# Fitting a nanobody to a Streptomyces DUF5133 protein

The target is a DUF5133 domain-containing protein from Streptomyces, and the sequence used here may be just one domain of it. The binding site combines a largely hydrophobic helical surface, the loop that follows it and a proline-rich stretch near the N-terminus.

Target sequence: MEIANARSPQPPSPPPPGTLLPAPDVLRGHLHHLRAVRRRTLAAPDDPALRAALEDAAYTLCVLMGQRNTHSALIAAEERVAAHRLPPYAAPDGPA

Starting nanobody (VHH): EVQLVESGGGLVQAGGSLRLFCAASGFNLGRTLFAWLRQAPGKRREWVAYIFRDIPLGYADSVRDRFTISRDNAKNTVSLQMNSLKPEDTAIYFCAAKELGLANIGKLYENFDHWGQGTQVTVSS

This is the structural model for those sequences.
């Protein structure tokens, strides 16, 4: 790798913390996805694909909210969405 | 060995569009945060957009509503669709990556571990 032999690029200054936060509509969409996967997993608890999808959605929410556990991430996400006035939710696969 | 290779840069007229691609190899894509950053001549490098998995985390205010970050997990690529380009978007654009674990999730705004070589975007008046 040429960087290791010549010079490593200097890391940029980190962005201000507020500019990293997900847009509220993106976050709301992920919350709807997480809730849908959770409902399906409760209805079919032995389905390993649904369990994997639920774990994946929960981990993603933790990353989005900068929280180490799903419960804290969910509370933080719900508070952020509630603090913004969004249009009524429309599912991504609506008629087009 | 991990590697990031940018492509898709070039010269475009103001108001035009470009799509940048970042080929990412050797990464655990499910645990890696990707970003586009840019550096204009004589200026500090600034962030443009971040993505985790297929979810955009955010955009710089100067590009919001004009740029879209996306990820194609099947092709191990991160893309940046740039519409309504302005001369002030002229810069070298870099793809960057950070491997995440639960212990460092609260440090999303910290420095990235890996960088590509960059691709030049020039927007003429």
């Amino acid at each position: 790798m040429e960087i290791a032999n010549a010079r490593s690029p200097q890391p940029p200054s980190p962005p201000p913390p507020g500019t990293l936060l997900p847009a509220p509509d993106v976050l709301r969409g992920h919350l709807h996805h997480l809730r849908a996967v959770r409902r399906r997993t409760l209805a079919a608890p032995d389905d390993p694909a649904l369990r994997a999808a639920l774990e994946d959605a929960a981990y993603t929410l933790c990353v989005l909210m900068g929280q180490r556990n799903t419960h804290s991430a969910l509370i933080a996400a719900e508070e952020r969405v509630a603090a913004h006035r969004l249009p009524p939710y429309a599912a991504p696969d609506g008629p087009a | 060995e991990v590697q990031l290779v940018e492509s898709g840069g070039g010269l475009v007229q103001a108001g035009g569009s470009l799509r940048l691609f970042c080929a990412a190899s050797g990464f655990n894509l499910g645990r890696t945060l990707f970003a586009w950053l840019r550096q204009a001549p004589g200026k500090r490098r600034e962030w443009v957009a971040y993505i985790f998995r297929d979810i955009p985390l955010g955009y710089a205010d100067s590009v919001r509503d004009r740029f879209t970050i996306s990820r194609d997990n099947a092709k191990n690529t991160v893309s940046l669709q740039m519409n309504s380009l302005k001369p002030e978007d002229t810069a070298i654009y870099f793809c960057a990556a950070k491997e995440l674990g639960l212990a460092n999730i609260g440090k999303l705004y910290e420095n990235f571990d890996h960088w590509g070589q960059g691709t030049q975007v020039t927007v003429s008046s």

Every structure and every effect on binding described here is computed, not measured. Numbering is sequential along each chain, with no antibody scheme.

In the starting model, the binder's CDR2 and CDR3 loops cover target D56 through G66, while its framework meets target P12 and P15. All mutations are in the binder. Each variant is compared with the parent, the best design so far, and only an improvement replaces it.

## CDR3 around target Y59 and V63

Q: Should I105V/L108R be considered a gain-of-binding variant?

A: No, predicted binding is about neutral. Binder I105 lies against target Y59, C62, V63 and G66, and the shorter valine keeps only the last two. Binder 108 gives up target V63 without finding a stable partner. The pose shifts, and the lost contacts cost surprisingly little.

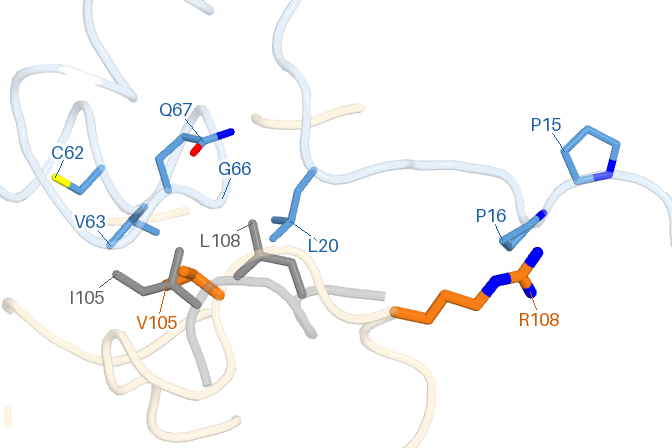
I105V/L108R near target P15, P16, L20, C62, V63 and G66, with old side chains gray, new ones orange and target residues blue. These views use one predicted model apiece and draw its polar contacts as dashes; the discussion ignores those that don't recur across predictions.

Q: G30W/I105Y would impair recognition of the target. True?

A: True, recognition is predicted to suffer. In the parent, G30 in CDR1 grazes target Y59, and I105 sits at the end of the helix. The variant cannot be placed reliably, so crowding by either new ring is only a guess.

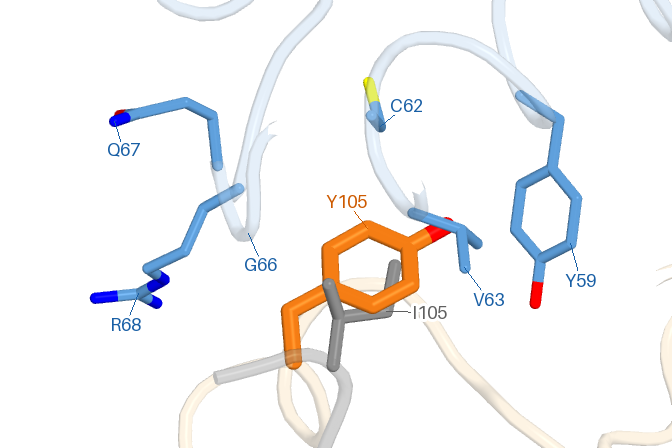
I105Y beside target Y59, C62, V63, G66, Q67 and R68.

Q: Would L100P/L108W help or hurt the interaction with the target?

A: Neither, really, in the model. Both leucines touch target V63. Tryptophan keeps that contact, while proline only skims target Y59. As the binder shifts, its R31 gains a salt bridge to target D56, perhaps offsetting lost packing on target P12, P15 and L20.

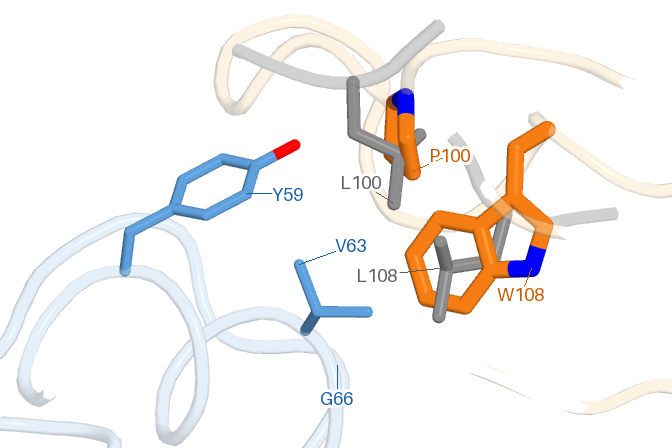
L100P/L108W near target Y59, V63 and G66, with the old binder laid onto the new pose.

Q: Plainly, does L102P/K107E help or harm binding?

A: Neither, by prediction. Binder L102 rests on target Y59, whereas proline just brushes target R68. Binder 107 has no lasting contact as lysine or glutamate, which may be why the charge reversal is tolerated.

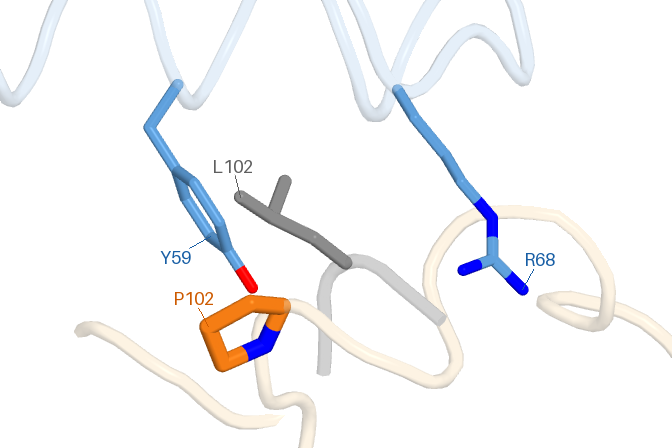
L102P with target Y59 and R68.

## CDR2 along the proline-rich stretch

Q: Would you keep the Y50I/L57W variant or drop it?

A: Either way; predicted binding hardly moves. Isoleucine at binder 50 keeps target L20 but loses P15. Tryptophan at 57 retains target L64, reaches P22 and makes a backbone hydrogen bond with A23. Gains and losses may cancel in the shifted pose, and the starting design remains the parent.

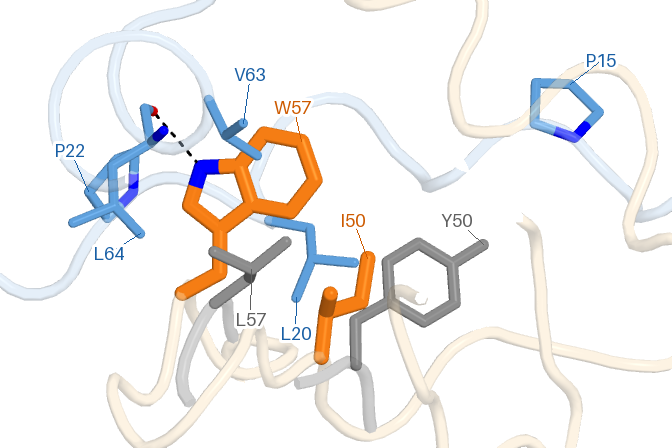
Y50I/L57W among target P15, L20, P22, V63 and L64.

## CDR3 between the helix and the loops

Q: Does L100I/L108R count as a gain-of-binding variant?

A: Yes, it gains predicted binding and becomes the parent. Binder I100 keeps the leucine's contact with target V63 and adds a hydrogen bond from its backbone to target Y59. Binder 108 moves from target V63 to P16.

The shifted pose also bonds the binder's L102 backbone to target R68, and binder Y109 to the backbone of target V63. These bonds may outweigh lost contacts with target P12, P14 and P15. L108R was neutral alongside I105V, so the gain cannot be assigned to arginine alone.

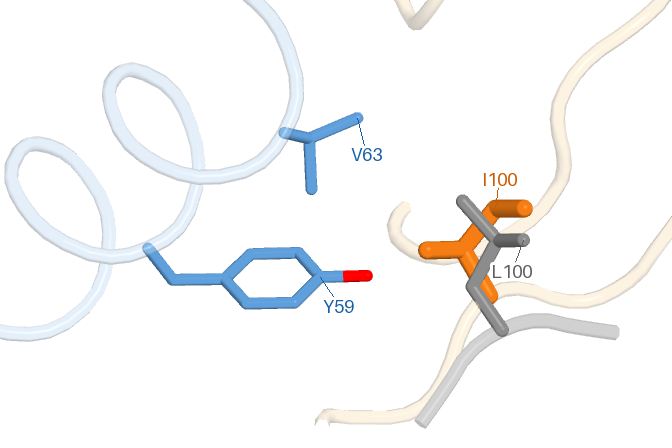
L100I against target Y59 and V63.

Q: I100L/R108F would weaken recognition. True?

A: True, modelled recognition weakens. The restored leucine holds both of isoleucine's contacts, but phenylalanine loses arginine's contact with target P16 and finds no substitute. Binder Y109 also loses its hydrogen bond. This points toward position 108, though neither mutation is tested alone.

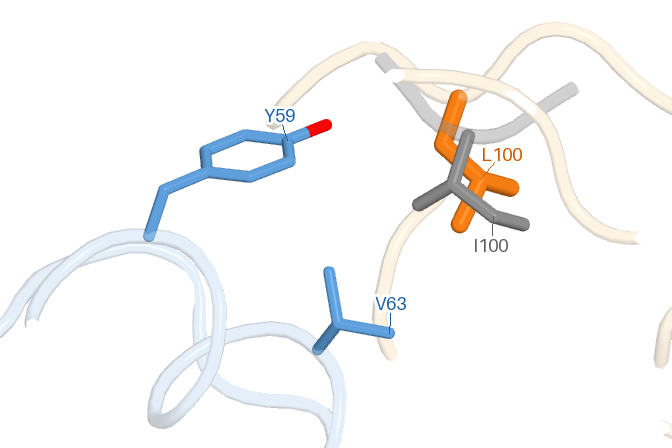
I100L against target Y59 and V63.

Q: Would R31M/K107L help or hurt the interaction?

A: Hurt, the prediction says. Methionine lies on target Y59 as arginine did. Binder 107, previously in glancing contact, now packs against target L20 and pairs with its backbone. However, the shifted binder loses its I55 contact with target L64 and its Y109 hydrogen bond, possibly a poor trade.

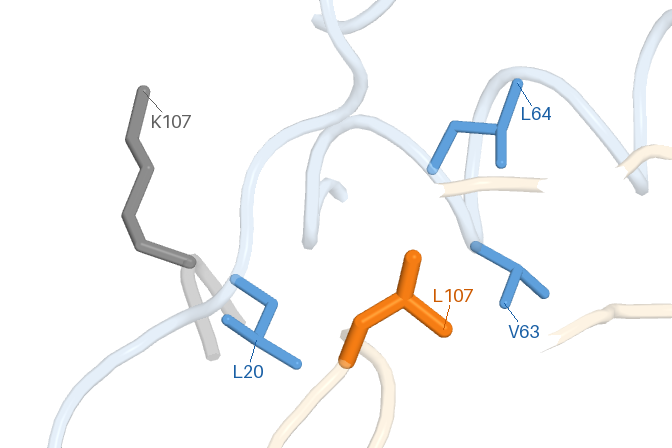
K107L near target L20, V63 and L64, with the old binder laid onto the new pose.

## Binder 52, 53 and 109 around the helix

Q: Put plainly, does F52M/Y109F help or harm binding?

A: It harms predicted binding, and no reliable pose emerges. The parent's F52 spreads its ring over target Y59, T60 and V63, a fit that flexible methionine may not reproduce. Y109F also removes the hydroxyl that probably bonds to the backbone of target V63.

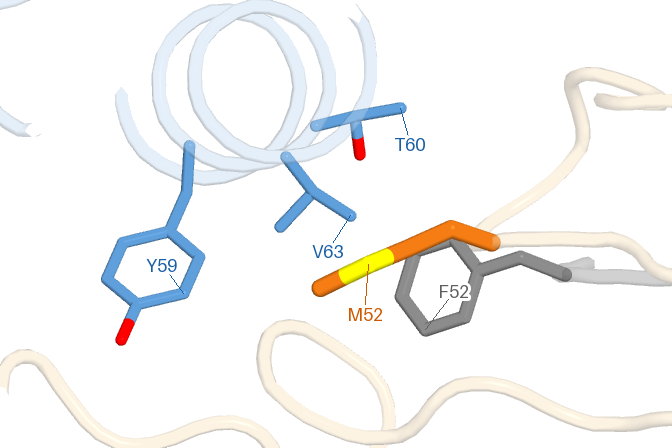
F52M over target Y59, T60 and V63.

Q: Would you keep R53K/Y109G or drop it?

A: Keep it; predicted binding improves, making this the new parent. Lysine preserves arginine's salt bridge to target D56 and hydrogen bond to T60, with its packing moving from Y59 to T60. Glycine gives up tyrosine's hold on target V63 and only grazes P15 and L20.

Meanwhile, binder L37 settles on target P12, and binder W47 and Y50 on target P15. Removing the bulky tyrosine may let the proline-rich stretch lie closer, although lysine could contribute too.

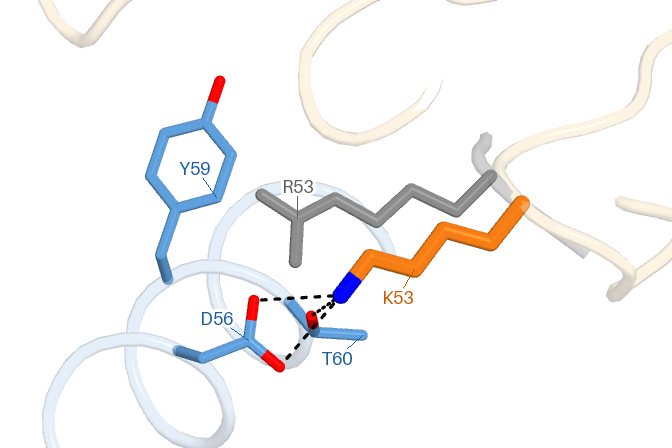
R53K beside target D56, Y59 and T60.

Q: Is F52L/G109M a gain-of-binding variant?

A: No, it loses a great deal of predicted binding. Leucine removes the ring covering target T60 and V63, and methionine adds bulk where glycine sat near target P15 and L20. Either could matter, but there is no trustworthy pose to inspect.

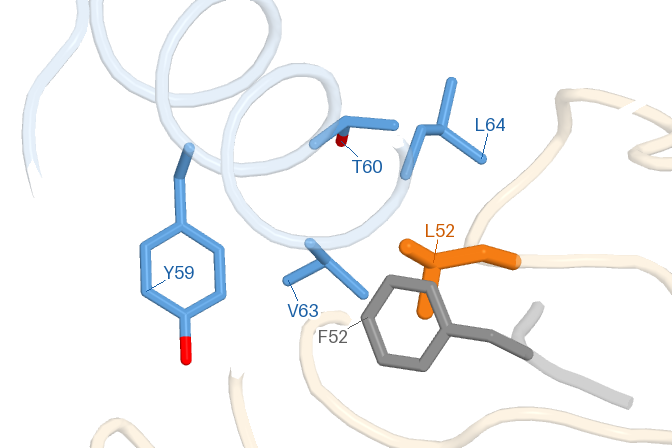
F52L with target Y59, T60, V63 and L64.

## Contacts with target P14 through L21

Q: Y50D/G58Y would impair recognition. True?

A: True, and severely so in the model. Binder Y50 lies against target P15 and L20, while aspartate holds neither, plausibly because a charged group suits this nonpolar patch poorly. Tyrosine at 58 firms up a faint contact with target L20. Yet the pose shifts, breaking the parent's hydrogen bonds from binder L57 to target L21 and from binder R108 to target V63 and L64.

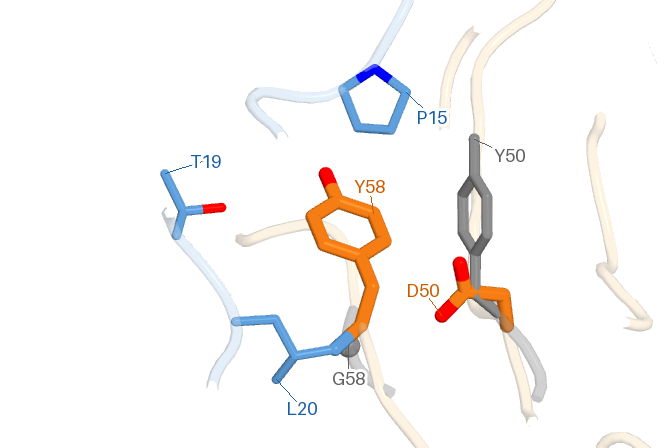
Y50D/G58Y near target P15, T19 and L20.

Q: Would G101P/E110M help or hurt the interaction?

A: Hurt, by a large predicted margin. Binder 101 skims target Y59 either way, while 110 moves from target P14 to P17. Some packing appears elsewhere, but binder L37, L57 and I100 lose target P12, P22 and V63, respectively. Proline's restricted backbone may be reshaping CDR3.

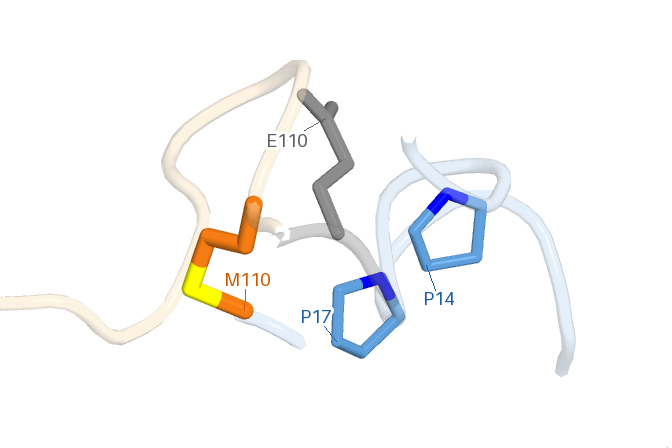
E110M with target P14 and P17.

## The helix face and the loop at target R68

Q: In plain terms, does F52H/G109V help or harm binding?

A: It greatly harms computed binding. The smaller, more polar histidine keeps target V63 but loses T60, and valine lacks even glycine's light touch on target P15 and L20. The shift pulls binder L57 off target L21 and P22, and brings binder K107 near target R68, where the positive charges may repel.

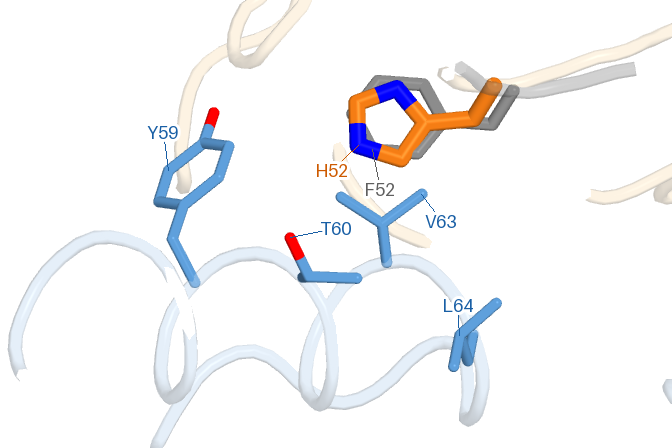
F52H with target Y59, T60, V63 and L64.

Q: Is L102P/G106L a variant to keep or drop?

A: Drop it; predicted binding suffers badly. Binder 102 trades target R68 for Y59 and C62, while 106 has no stable contact before or after. Binder I105 loses target C62 and Q67, and binder R108 loses its bond to the backbone of target L20. L102P was tolerated earlier with K107E, so the cause may be the lost glycine or the different parent.

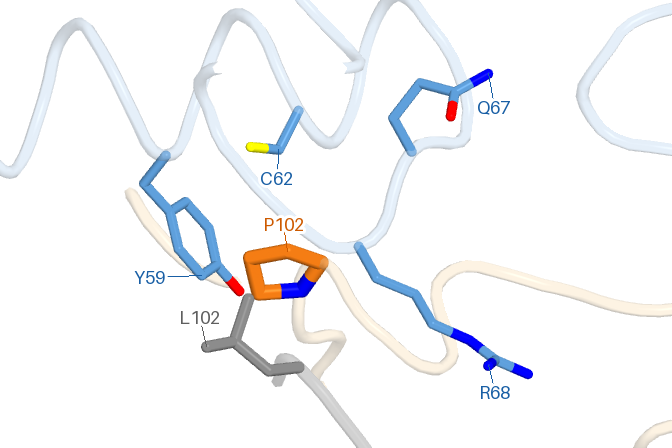
L102P among target Y59, C62, Q67 and R68.

Q: Should G101T/I105V be considered a gain-of-binding variant?

A: Yes, it is predicted to gain binding, and it becomes the parent. Threonine loses glycine's faint contact with target Y59. Valine keeps target V63, G66, Q67 and R68 but releases C62, which binder L102 now covers in place of packing on target R68. Binder F52 regains target Y59. The smaller valine may let its neighbours settle, but the contacts do not clearly explain the gain.

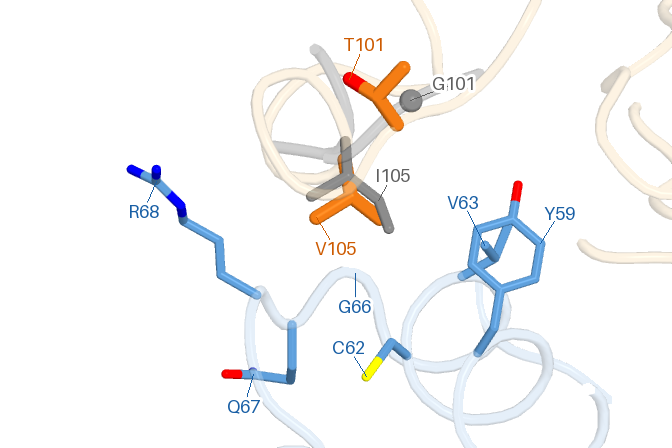
G101T/I105V near target Y59, C62, V63, G66, Q67 and R68.

## Binder 57 between target L20 and L64

Q: L57Q/L102Q would impair recognition of the target. True?

A: True, predicted recognition falls steeply. Binder L57 nestles among target L20, P22 and L64 and pairs with the backbone of L21. Binder L102 covers target C62 and bonds to R68. The variant adopts a different pose, with hydrogen bonds from Q57 to target T60 and from the Q102 backbone to target Y59. These apparently cannot replace the hydrophobic packing.

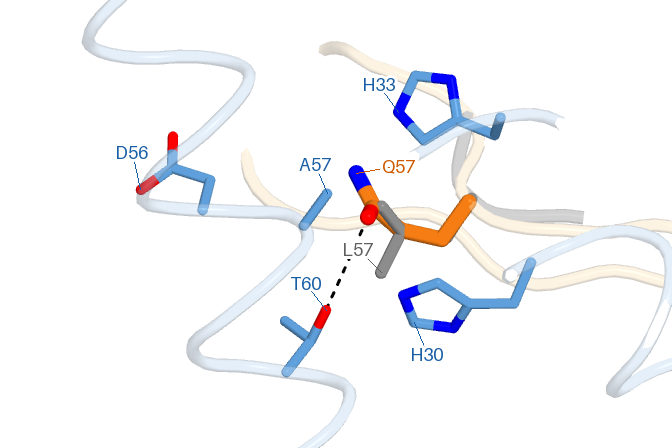
L57Q near target H30, H33, D56, A57 and T60, with the old binder laid onto the new pose.

Q: Would L57V/R108T help or hurt the interaction?

A: Hurt, and heavily, in the model. Valine only brushes the residues that L57 held. The parent's R108 bonds to the backbones of target L20, V63 and L64 and lies against L20 and G66, whereas threonine makes no lasting contact. Both replacements seem too short to bridge loop and helix.

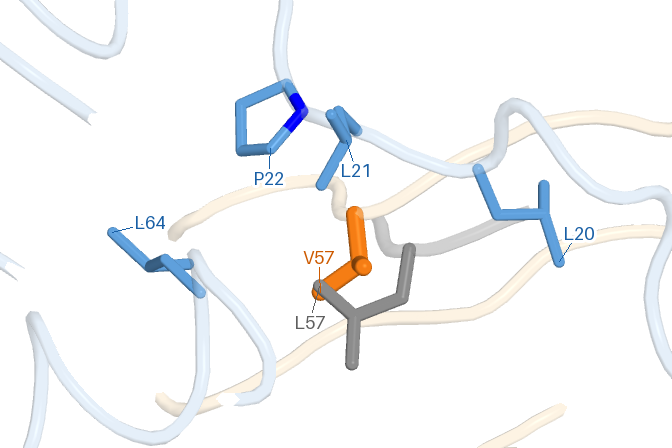
L57V beside target L20, L21, P22 and L64.

## What this target wants from a binder

The best design carries R53K/L100I/G101T/I105V/L108R/Y109G. It is predicted to bind far better than the start, and its interface is modelled with confidence.

Final sequence: EVQLVESGGGLVQAGGSLRLFCAASGFNLGRTLFAWLRQAPGKRREWVAYIFKDIPLGYADSVRDRFTISRDNAKNTVSLQMNSLKPEDTAIYFCAAKEITLANVGKRGENFDHWGQGTQVTVSS

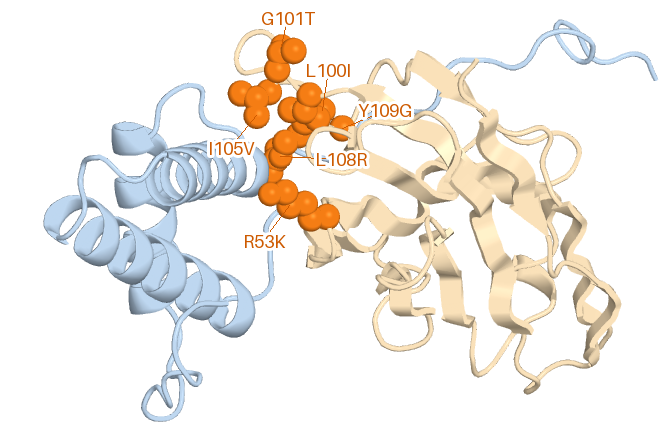
The final complex, with the target pale blue, the binder pale orange and side chains that differ from the start as orange spheres.

The predictions favor hydrophobic cover for the target helix around V63: a phenylalanine ring at binder 52 and aliphatic side chains at 100, 102 and 105. At the edge, a positive residue at binder 53 pairs with target D56. Leucine at binder 57 and arginine at 108 link the helix to the target's L20 region through packing and hydrogen bonds to the target backbone. Binder L37, W47 and Y50 offer nonpolar surfaces to the target's prolines, with glycine at 109 apparently leaving room.

The predictions argue against replacing binder F52, shortening 57 or making it polar, putting aspartate at 50, or giving up R108 or G109 once they are in place. Variants with tyrosine at 105, proline at 101 or leucine at 106 also fare poorly. Because the mutations come in pairs, each of these preferences remains an inference.